A histidine on an exposed strand offers a binder both a ring to pack against and a backbone to pair with. It belongs to the target, a LytR/AlgR family response regulator transcription factor from Streptococcus. All structures and binding effects here are computed rather than measured, and may be mistaken.

Target sequence: MTDAELQEAIDSVLLHAYHNLSQTVSESAFVFKNGHSHIQVPFADILYFETSPTIHKVVLTTKSGHMEFYGKVSDIAKADDRLYQSHRSFVVNPENIVEVDRTNGIVHFENGESCFFSKLKLRGLIDRIEGR

Starting minibinder: DEEDEEYEEDYGEIVIWSPEQYRVMKRYEPMFFEIDRNGGDKKLKRRLRRELRRRLRAIRARQ

Structure prediction before any mutation:
Amino acid sequence: MTDAELQEAIDSVLLHAYHNLSQTVSESAFVFKNGHSHIQVPFADILYFETSPTIHKVVLTTKSGHMEFYGKVSDIAKADDRLYQSHRSFVVNPENIVEVDRTNGIVHFENGESCFFSKLKLRGLIDRIEGR
Amino acid sequence: DEEDEEYEEDYGEIVIWSPEQYRVMKRYEPMFFEIDRNGGDKKLKRRLRRELRRRLRAIRARQ
Repeated sequence: MTDAELQEAIDSVLLHAYHNLSQTVSESAFVFKNGHSHIQVPFADILYFETSPTIHKVVLTTKSGHMEFYGKVSDIAKADDRLYQSHRSFVVNPENIVEVDRTNGIVHFENGESCFFSKLKLRGLIDRIEGR
Repeated sequence: DEEDEEYEEDYGEIVIWSPEQYRVMKRYEPMFFEIDRNGGDKKLKRRLRRELRRRLRAIRARQ
């Protein structure tokens, strides 16, 4: 093998690895930007977002904690179609739902966290859980 | 007080909540949900939201 042939083979392997890494990171993250906020978190860590008691803000609950930032839950639902708006005040990640309490309107997540859903959103919520 | 909070938070600020702050907010959520189910009394919701904000601010001041 010539040195030029070896270099081309090395360059090709590195390019494919870079593309695979870049695609994996992009698909594994949730990114939200507006004129005030820029957040990026691992998508699998997201449990749900909710409207904050403070005007124009939302609270994101993840597996590791809670963070507040400028935003609206409806905009967050539009930013990533993997999320589902289960209530006018809540947007959930269906991947992390472990139980739906239809009687009380409660969605349960791993780690014991929970939030609400509205009756009108129930069928769509179940569809997302069953279809992912 | 709230005006100061908005000014301080405009430049991309992310605020980490303590477990205590979040647990207090979660105590209020069933009350908001129940009000919405019973006709959505807006005056009661505003009063409760104001009370919740006061409690959250008090927790922050102690930390």

At the start, a binder loop pairs with the backbone of target His66 and Glu68. Helix 1 crosses target Tyr48, Glu50 and Phe116, while helix 2 rests on target Pro53.

Round 1 makes E6W, Y22L and F33L. Binder Glu6 grazes target Ile55, Phe33 lies against target Phe116, and Tyr22 hydrogen-bonds to target Tyr48, Glu50 and Thr61. Predicted affinity falls sharply, and no reliable complex emerges. Losing two interface rings is a plausible cause. The start remains the working design.

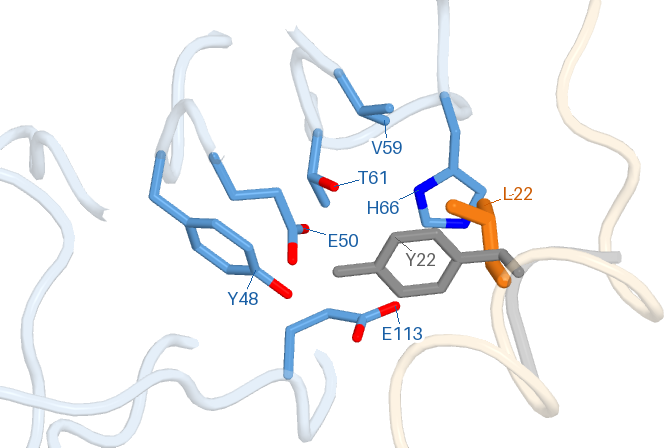
Y22L overlaid on the starting pose, with the old side chain gray, the new one orange, and target residues including Tyr48, Glu50 and Thr61 blue. In every panel, a dashed line is a polar contact in that particular model; the text follows the consensus of the predictions, so the two can differ.

Round 2 tries E6D and P19E. Binder Glu6 only brushes target Ile55, and Pro19, early in helix 1, has no lasting partner. The modelled interaction gets stronger. Asp6 makes no steady contact, but Glu19 hydrogen-bonds to target His66, and binder Arg23 gains a salt bridge to target Glu113. These links may outweigh the repulsion between Glu19 and that same glutamate. Both mutations enter the working design.

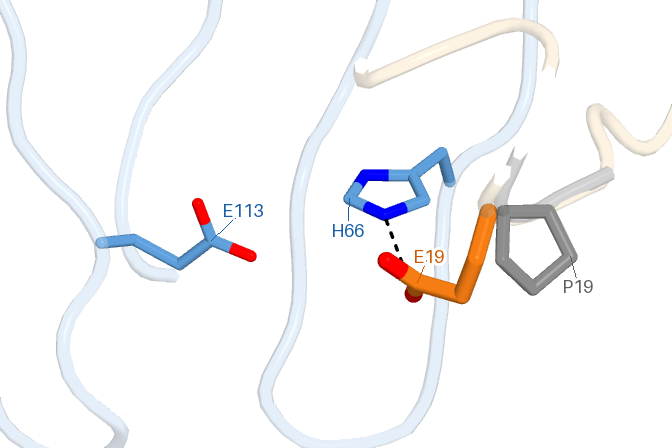
P19E beside target His66 and Glu113.

Round 3 combines Y22F, F33D and L56F. Binder Tyr22 holds its hydrogen bonds, Phe33 meets target Phe116, and Leu56 skims target Pro53. The variant is inferior by the score. Phe22, lacking the hydroxyl, loses those bonds and lies against target His66 and Glu113. Asp33 still reaches target Phe116, though a carboxylate probably suits that ring poorly, and binder Asp36 loses its salt bridge to target Arg88.

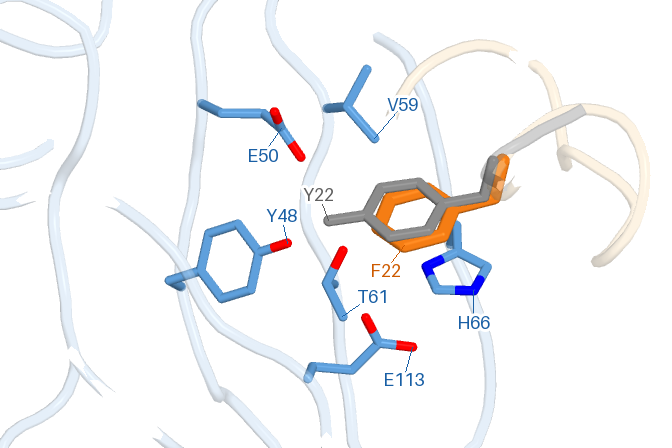
Y22F among target Tyr48, Glu50, Thr61 and His66.

Round 4 introduces E5H, E9R and K45R. Neither loop glutamate engages the target, while binder Lys45 sits near target Arg88. The set is predicted to be neutral and is not kept. Arg45 preserves the like-charge pairing, and a new salt bridge from binder Asp10 to target Lys57 brings no evident benefit.

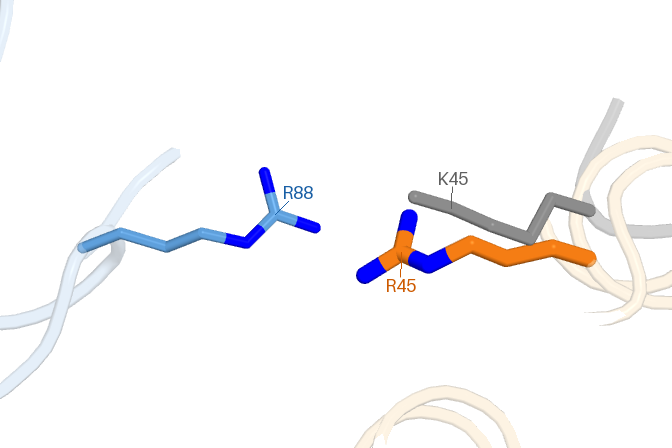
K45R near target Arg88.

Round 5 pairs S18G with Y22M. Binder Ser18 has no stable contact, whereas Tyr22 supplements its hydrogen bonds by covering target Val59 and His66. The modelled interaction gets much weaker, with no dependable placement. Methionine cannot replace the hydroxyl's bonds, and glycine may loosen the loop.

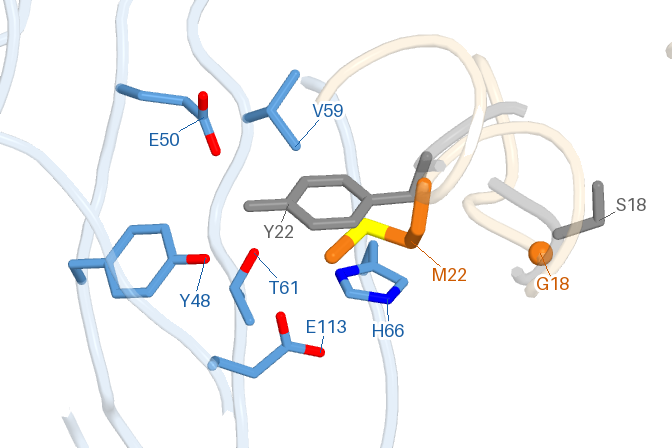
Y22M and S18G overlaid on the earlier pose, with target Tyr48, Val59 and His66.

Round 6 makes Y11N, R23N and E29N. Binder Tyr11 leans on target His36, Arg23 pairs with target Glu113, and Glu29 lies near the like-charged target Glu50. Predicted affinity falls. Asn29 gains a hydrogen bond to that acid, but Asn11 keeps little contact and Asn23 none, while binder Tyr22 loses its bond to target Thr61. The losses seem to outweigh the relief of repulsion.

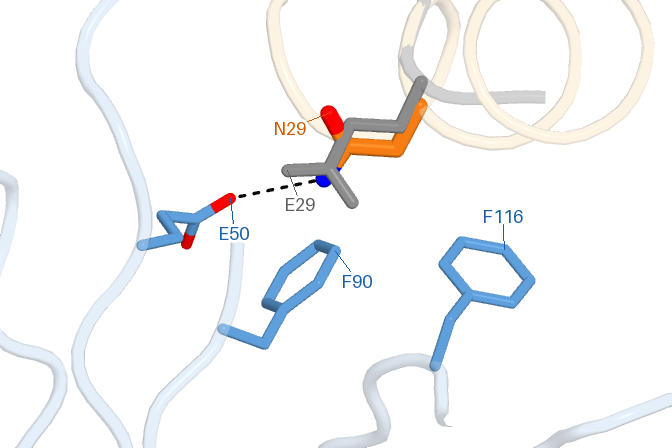
E29N with target Glu50, Phe90 and Phe116.

Round 7 tests Y11G, Y22R and E29Q, at binder positions that face target His36, the Tyr48/Glu50/Thr61 cluster, and Glu50, respectively. The combination is predicted to be deleterious. Gln29 hydrogen-bonds to target Tyr48 and Glu50, while Gly11 loses contact. Arg22 engages target His66 and Glu113 as binder Glu19 and Arg23 release them, so it may merely displace existing links.

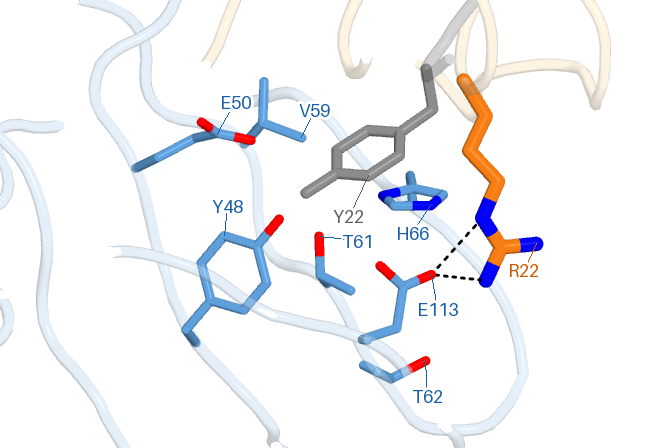
Y22R among target Tyr48, Glu50, His66 and Glu113.

Round 8 changes the loop with I14P and W17Y. Binder Ile14 nestles against target Ile39 and Met67, and Trp17 covers target Val59, His66 and Glu68. By the score, the result is inferior. Tyr17 retains those contacts and adds a hydrogen bond to target Glu68, but Pro14 no longer reaches target Ile39. Reduced hydrophobic contact or a constrained backbone could be responsible.

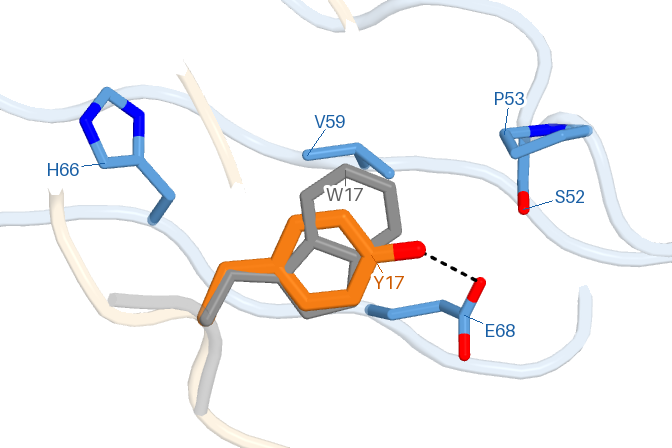
W17Y against target Val59, His66 and Glu68.

Round 9 brings E9D and Y11L. Binder Glu9 has no regular partner, and Tyr11 touches target His36. Predicted affinity is essentially unchanged, and the working design stays. Leu11 contacts target His36 and Tyr70, suggesting that this position does not need a ring.

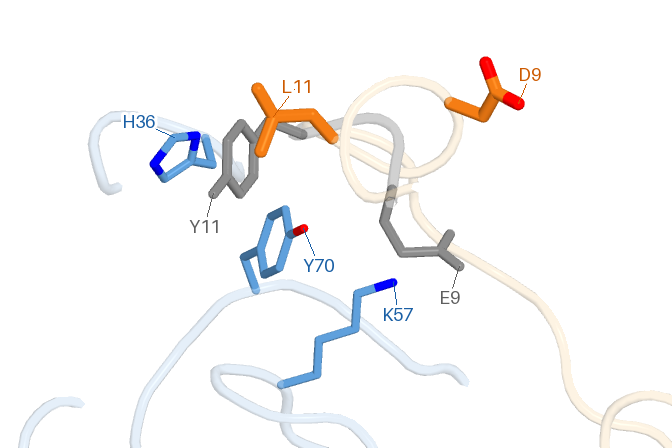
Y11L and E9D with target His36, Lys57 and Tyr70.

Round 10 makes I14V, R53K and L56A. Binder Ile14 spans target Ile39 and Met67. Binder Arg53 lies on target Pro53 and hydrogen-bonds to its backbone, while Leu56 just reaches that proline. The mutations are predicted to be strongly deleterious. Val14 keeps only target Met67, and neither Lys53 nor Ala56 holds a contact. Shorter side chains apparently loosen both the loop and helix 2.

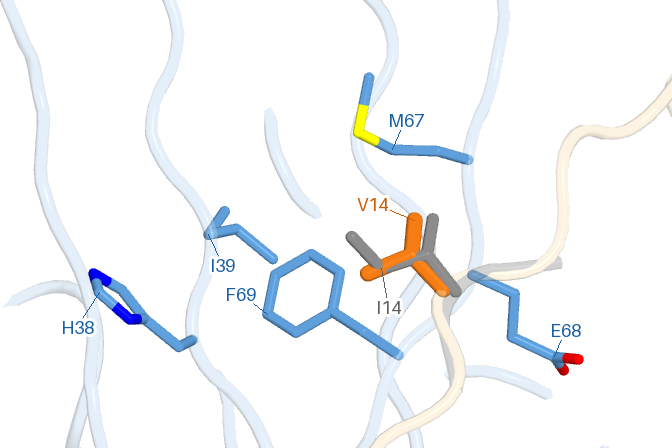
I14V beside target Ile39 and Met67.

Round 11 tries E13K, V15T and W17F. Binder Glu13 lightly touches target His36, Glu68 and Phe69, Val15 pairs with the backbone of target Glu68, and Trp17 covers target Val59, His66 and Glu68. The modelled interaction gets weaker. The loop's contacts survive, so they do not explain the drop. Binder Tyr22, however, trades its bonds to target Glu50 and Thr61 for one to Glu113, a possible indirect cost.

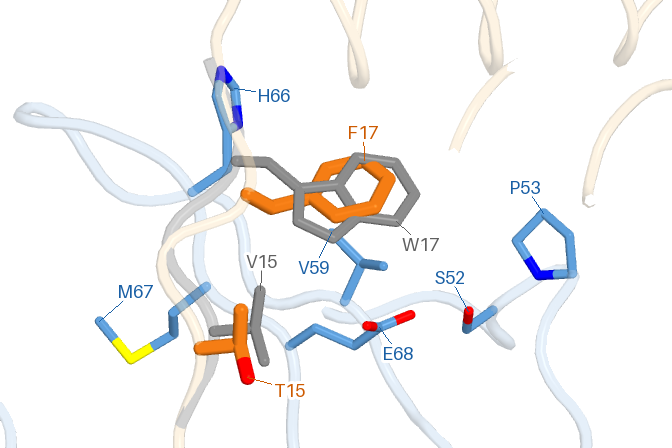
W17F and V15T with target Val59, His66, Met67 and Glu68.

Round 12 combines W17F, Y22H and E29Q. Binder Trp17 sits over target Val59, His66 and Glu68, Tyr22 bonds to target Tyr48, Glu50 and Thr61, and Glu29 faces target Glu50. Predicted affinity rises, and all three mutations join the working design.

Phe17 preserves the loop's packing. His22 hydrogen-bonds to target His66 and Glu113, while Gln29 bonds to target Tyr48 and Glu50 and touches Phe90. Binder Lys26 takes over the salt bridge to target Glu113 from Arg23. The neutral amide probably removes repulsion while satisfying partners that Tyr22 leaves behind. W17F and E29Q each appear in an inferior variant above, so the benefit may depend on the combination.

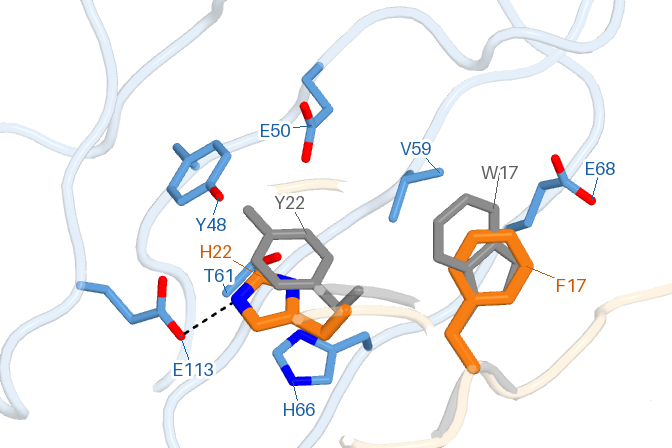
Y22H and W17F among target Val59, His66, Glu68 and Glu113.

Round 13 introduces H22W and K26M. Binder His22 links target His66 and Glu113, and Lys26 engages target Glu113 and Ser114. This variant is far inferior by the score and cannot be placed with confidence. Tryptophan may be too bulky here, and methionine cannot form the salt bridge.

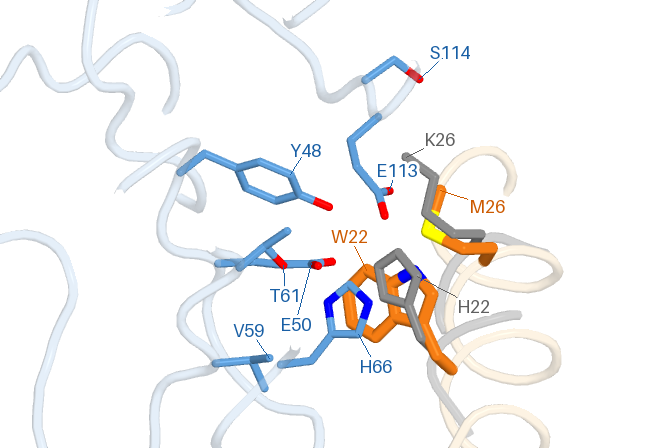
H22W and K26M near target His66, Glu113 and Ser114.

Round 14 makes F17Q and F33V. Binder Phe17 rests on target Val59, His66 and Glu68, and Phe33 on target His87 and Phe116. Predicted affinity falls steeply, leaving the binding mode uncertain. Removing broad nonpolar surfaces from two separate patches is the likely cause.

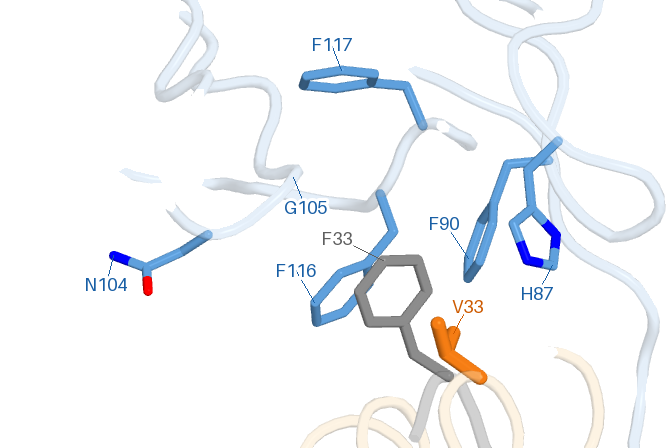
F33V with target His87, Phe90 and Phe116.

Round 15 tests E19Y, D36L and R37Y along helix 1. Binder Glu19 bonds to target His66, Asp36 pairs with target Arg88, and Arg37 grazes target Asn104. The modelled interaction gets far weaker, and no trustworthy arrangement results. Losing the two acids' polar links may explain this.

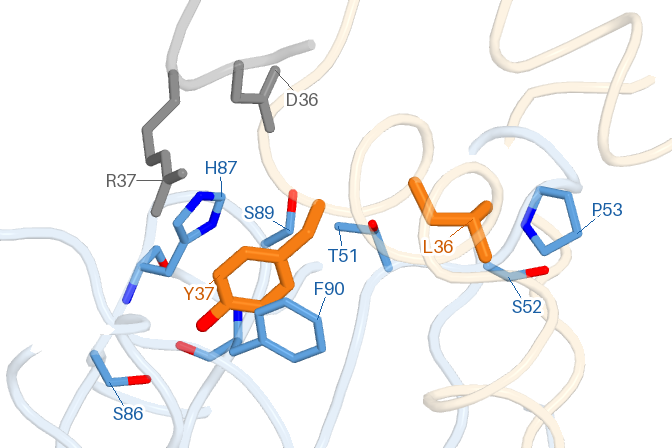
R37Y and D36L overlaid on the earlier pose, with target His87, Ser89 and Phe90.

Round 16 brings I14Y, H22I and L52S. Binder Ile14 contacts target Ile39 and Met67, His22 bonds to target His66 and Glu113, and Leu52 lies against target Pro53. The set is predicted to be highly deleterious, with no well-defined complex. Isoleucine's side chain cannot hydrogen-bond, serine offers little nonpolar surface, and tyrosine may crowd the loop. Any of these could contribute.

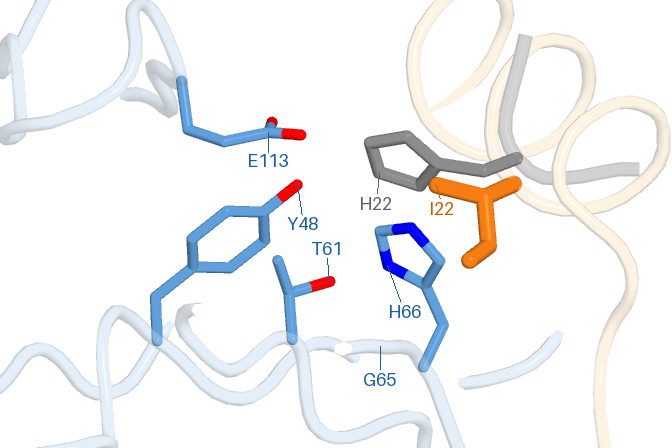
H22I overlaid on the earlier pose, near target His66 and Glu113.

Round 17 tries H22T and K26T, replacing binder residues that together engage target His66, Glu113 and Ser114. There is a large fall in predicted affinity, and the binder's position is unresolved. Threonine is polar but probably too short for these partners, and its branching is also less favorable in a helix.

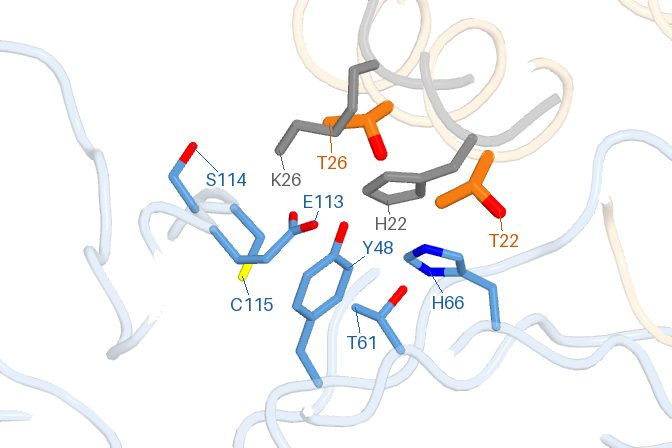
H22T and K26T overlaid on the earlier pose, with target His66, Glu113 and Ser114.

Round 18 combines Q29E, L52E and L56F. Binder Gln29 bonds to target Tyr48 and Glu50, and both leucines now rest on target Pro53. By the score, the variant is greatly inferior, and its contacts cannot be read reliably. Glu29 presumably restores repulsion with target Glu50, while Glu52 would put charge against a nonpolar ring.

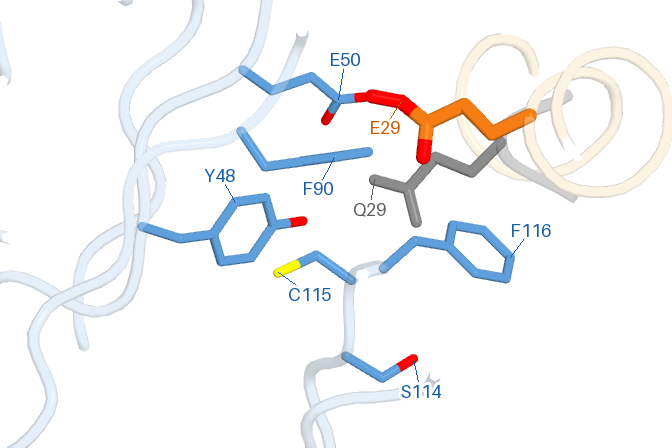
Q29E among target Tyr48, Glu50 and Phe90.

Round 19 pairs Q29L with D36E. Binder Gln29 contacts target Tyr48, Glu50 and Phe90, and Asp36 forms a salt bridge with target Arg88. The modelled interaction becomes much weaker. The binder shifts: Leu29 meets target Pro53, Glu36 scarcely reaches target Arg88, and His22 loses target Glu113. The original polar pairings may help hold helix 1 in register.

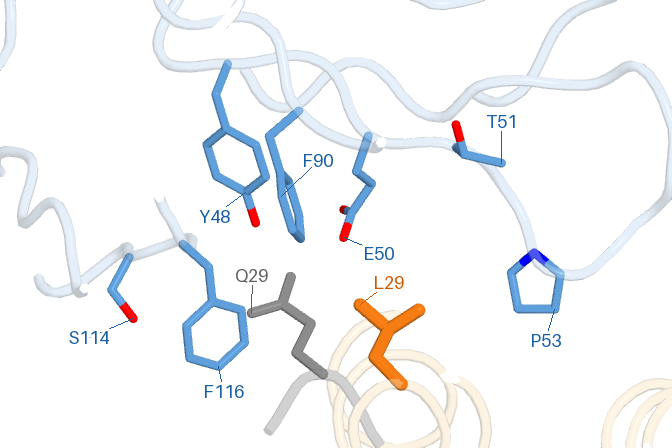
Q29L with target Tyr48, Glu50, Pro53 and Phe90.

The best design overall comes from round 12 and carries E6D, W17F, P19E, Y22H and E29Q. It is far superior to the start by the score, and its interface is predicted with confidence.

Final sequence: DEEDEDYEEDYGEIVIFSEEQHRVMKRYQPMFFEIDRNGGDKKLKRRLRRELRRRLRAIRARQ

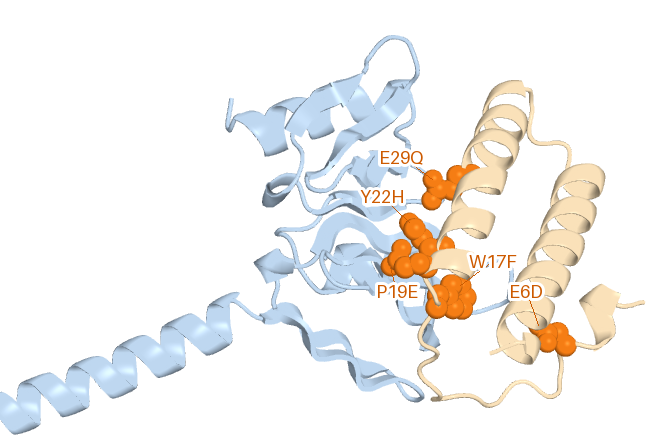
The whole final complex, with the target pale blue, the binder pale orange, and side chains that differ from the start as orange spheres.

The predictions favor a binder whose loop pairs with the backbone of target His66 and Glu68, with isoleucine at position 14 reaching target Ile39 and Met67 and an aromatic ring at 17. Binder Phe33 covers target His87 and Phe116, while Leu52, Arg53 and Leu56 gather around target Pro53.

Along helix 1, they favor closely matched polar groups: Glu19 for target His66, His22 for target His66 and Glu113, Lys26 for target Glu113 and Ser114, neutral Gln29 for target Tyr48 and Glu50, and Asp36 for target Arg88. Binder positions 5 and 9 appear tolerant.

The predictions disfavor aliphatic or very bulky residues at binder position 22, loss of charge at 26, an acid or leucine at 29, loss of the rings at 17 and 33, and shorter or acidic side chains around target Pro53. Every round changes several residues, so each of these preferences remains an inference.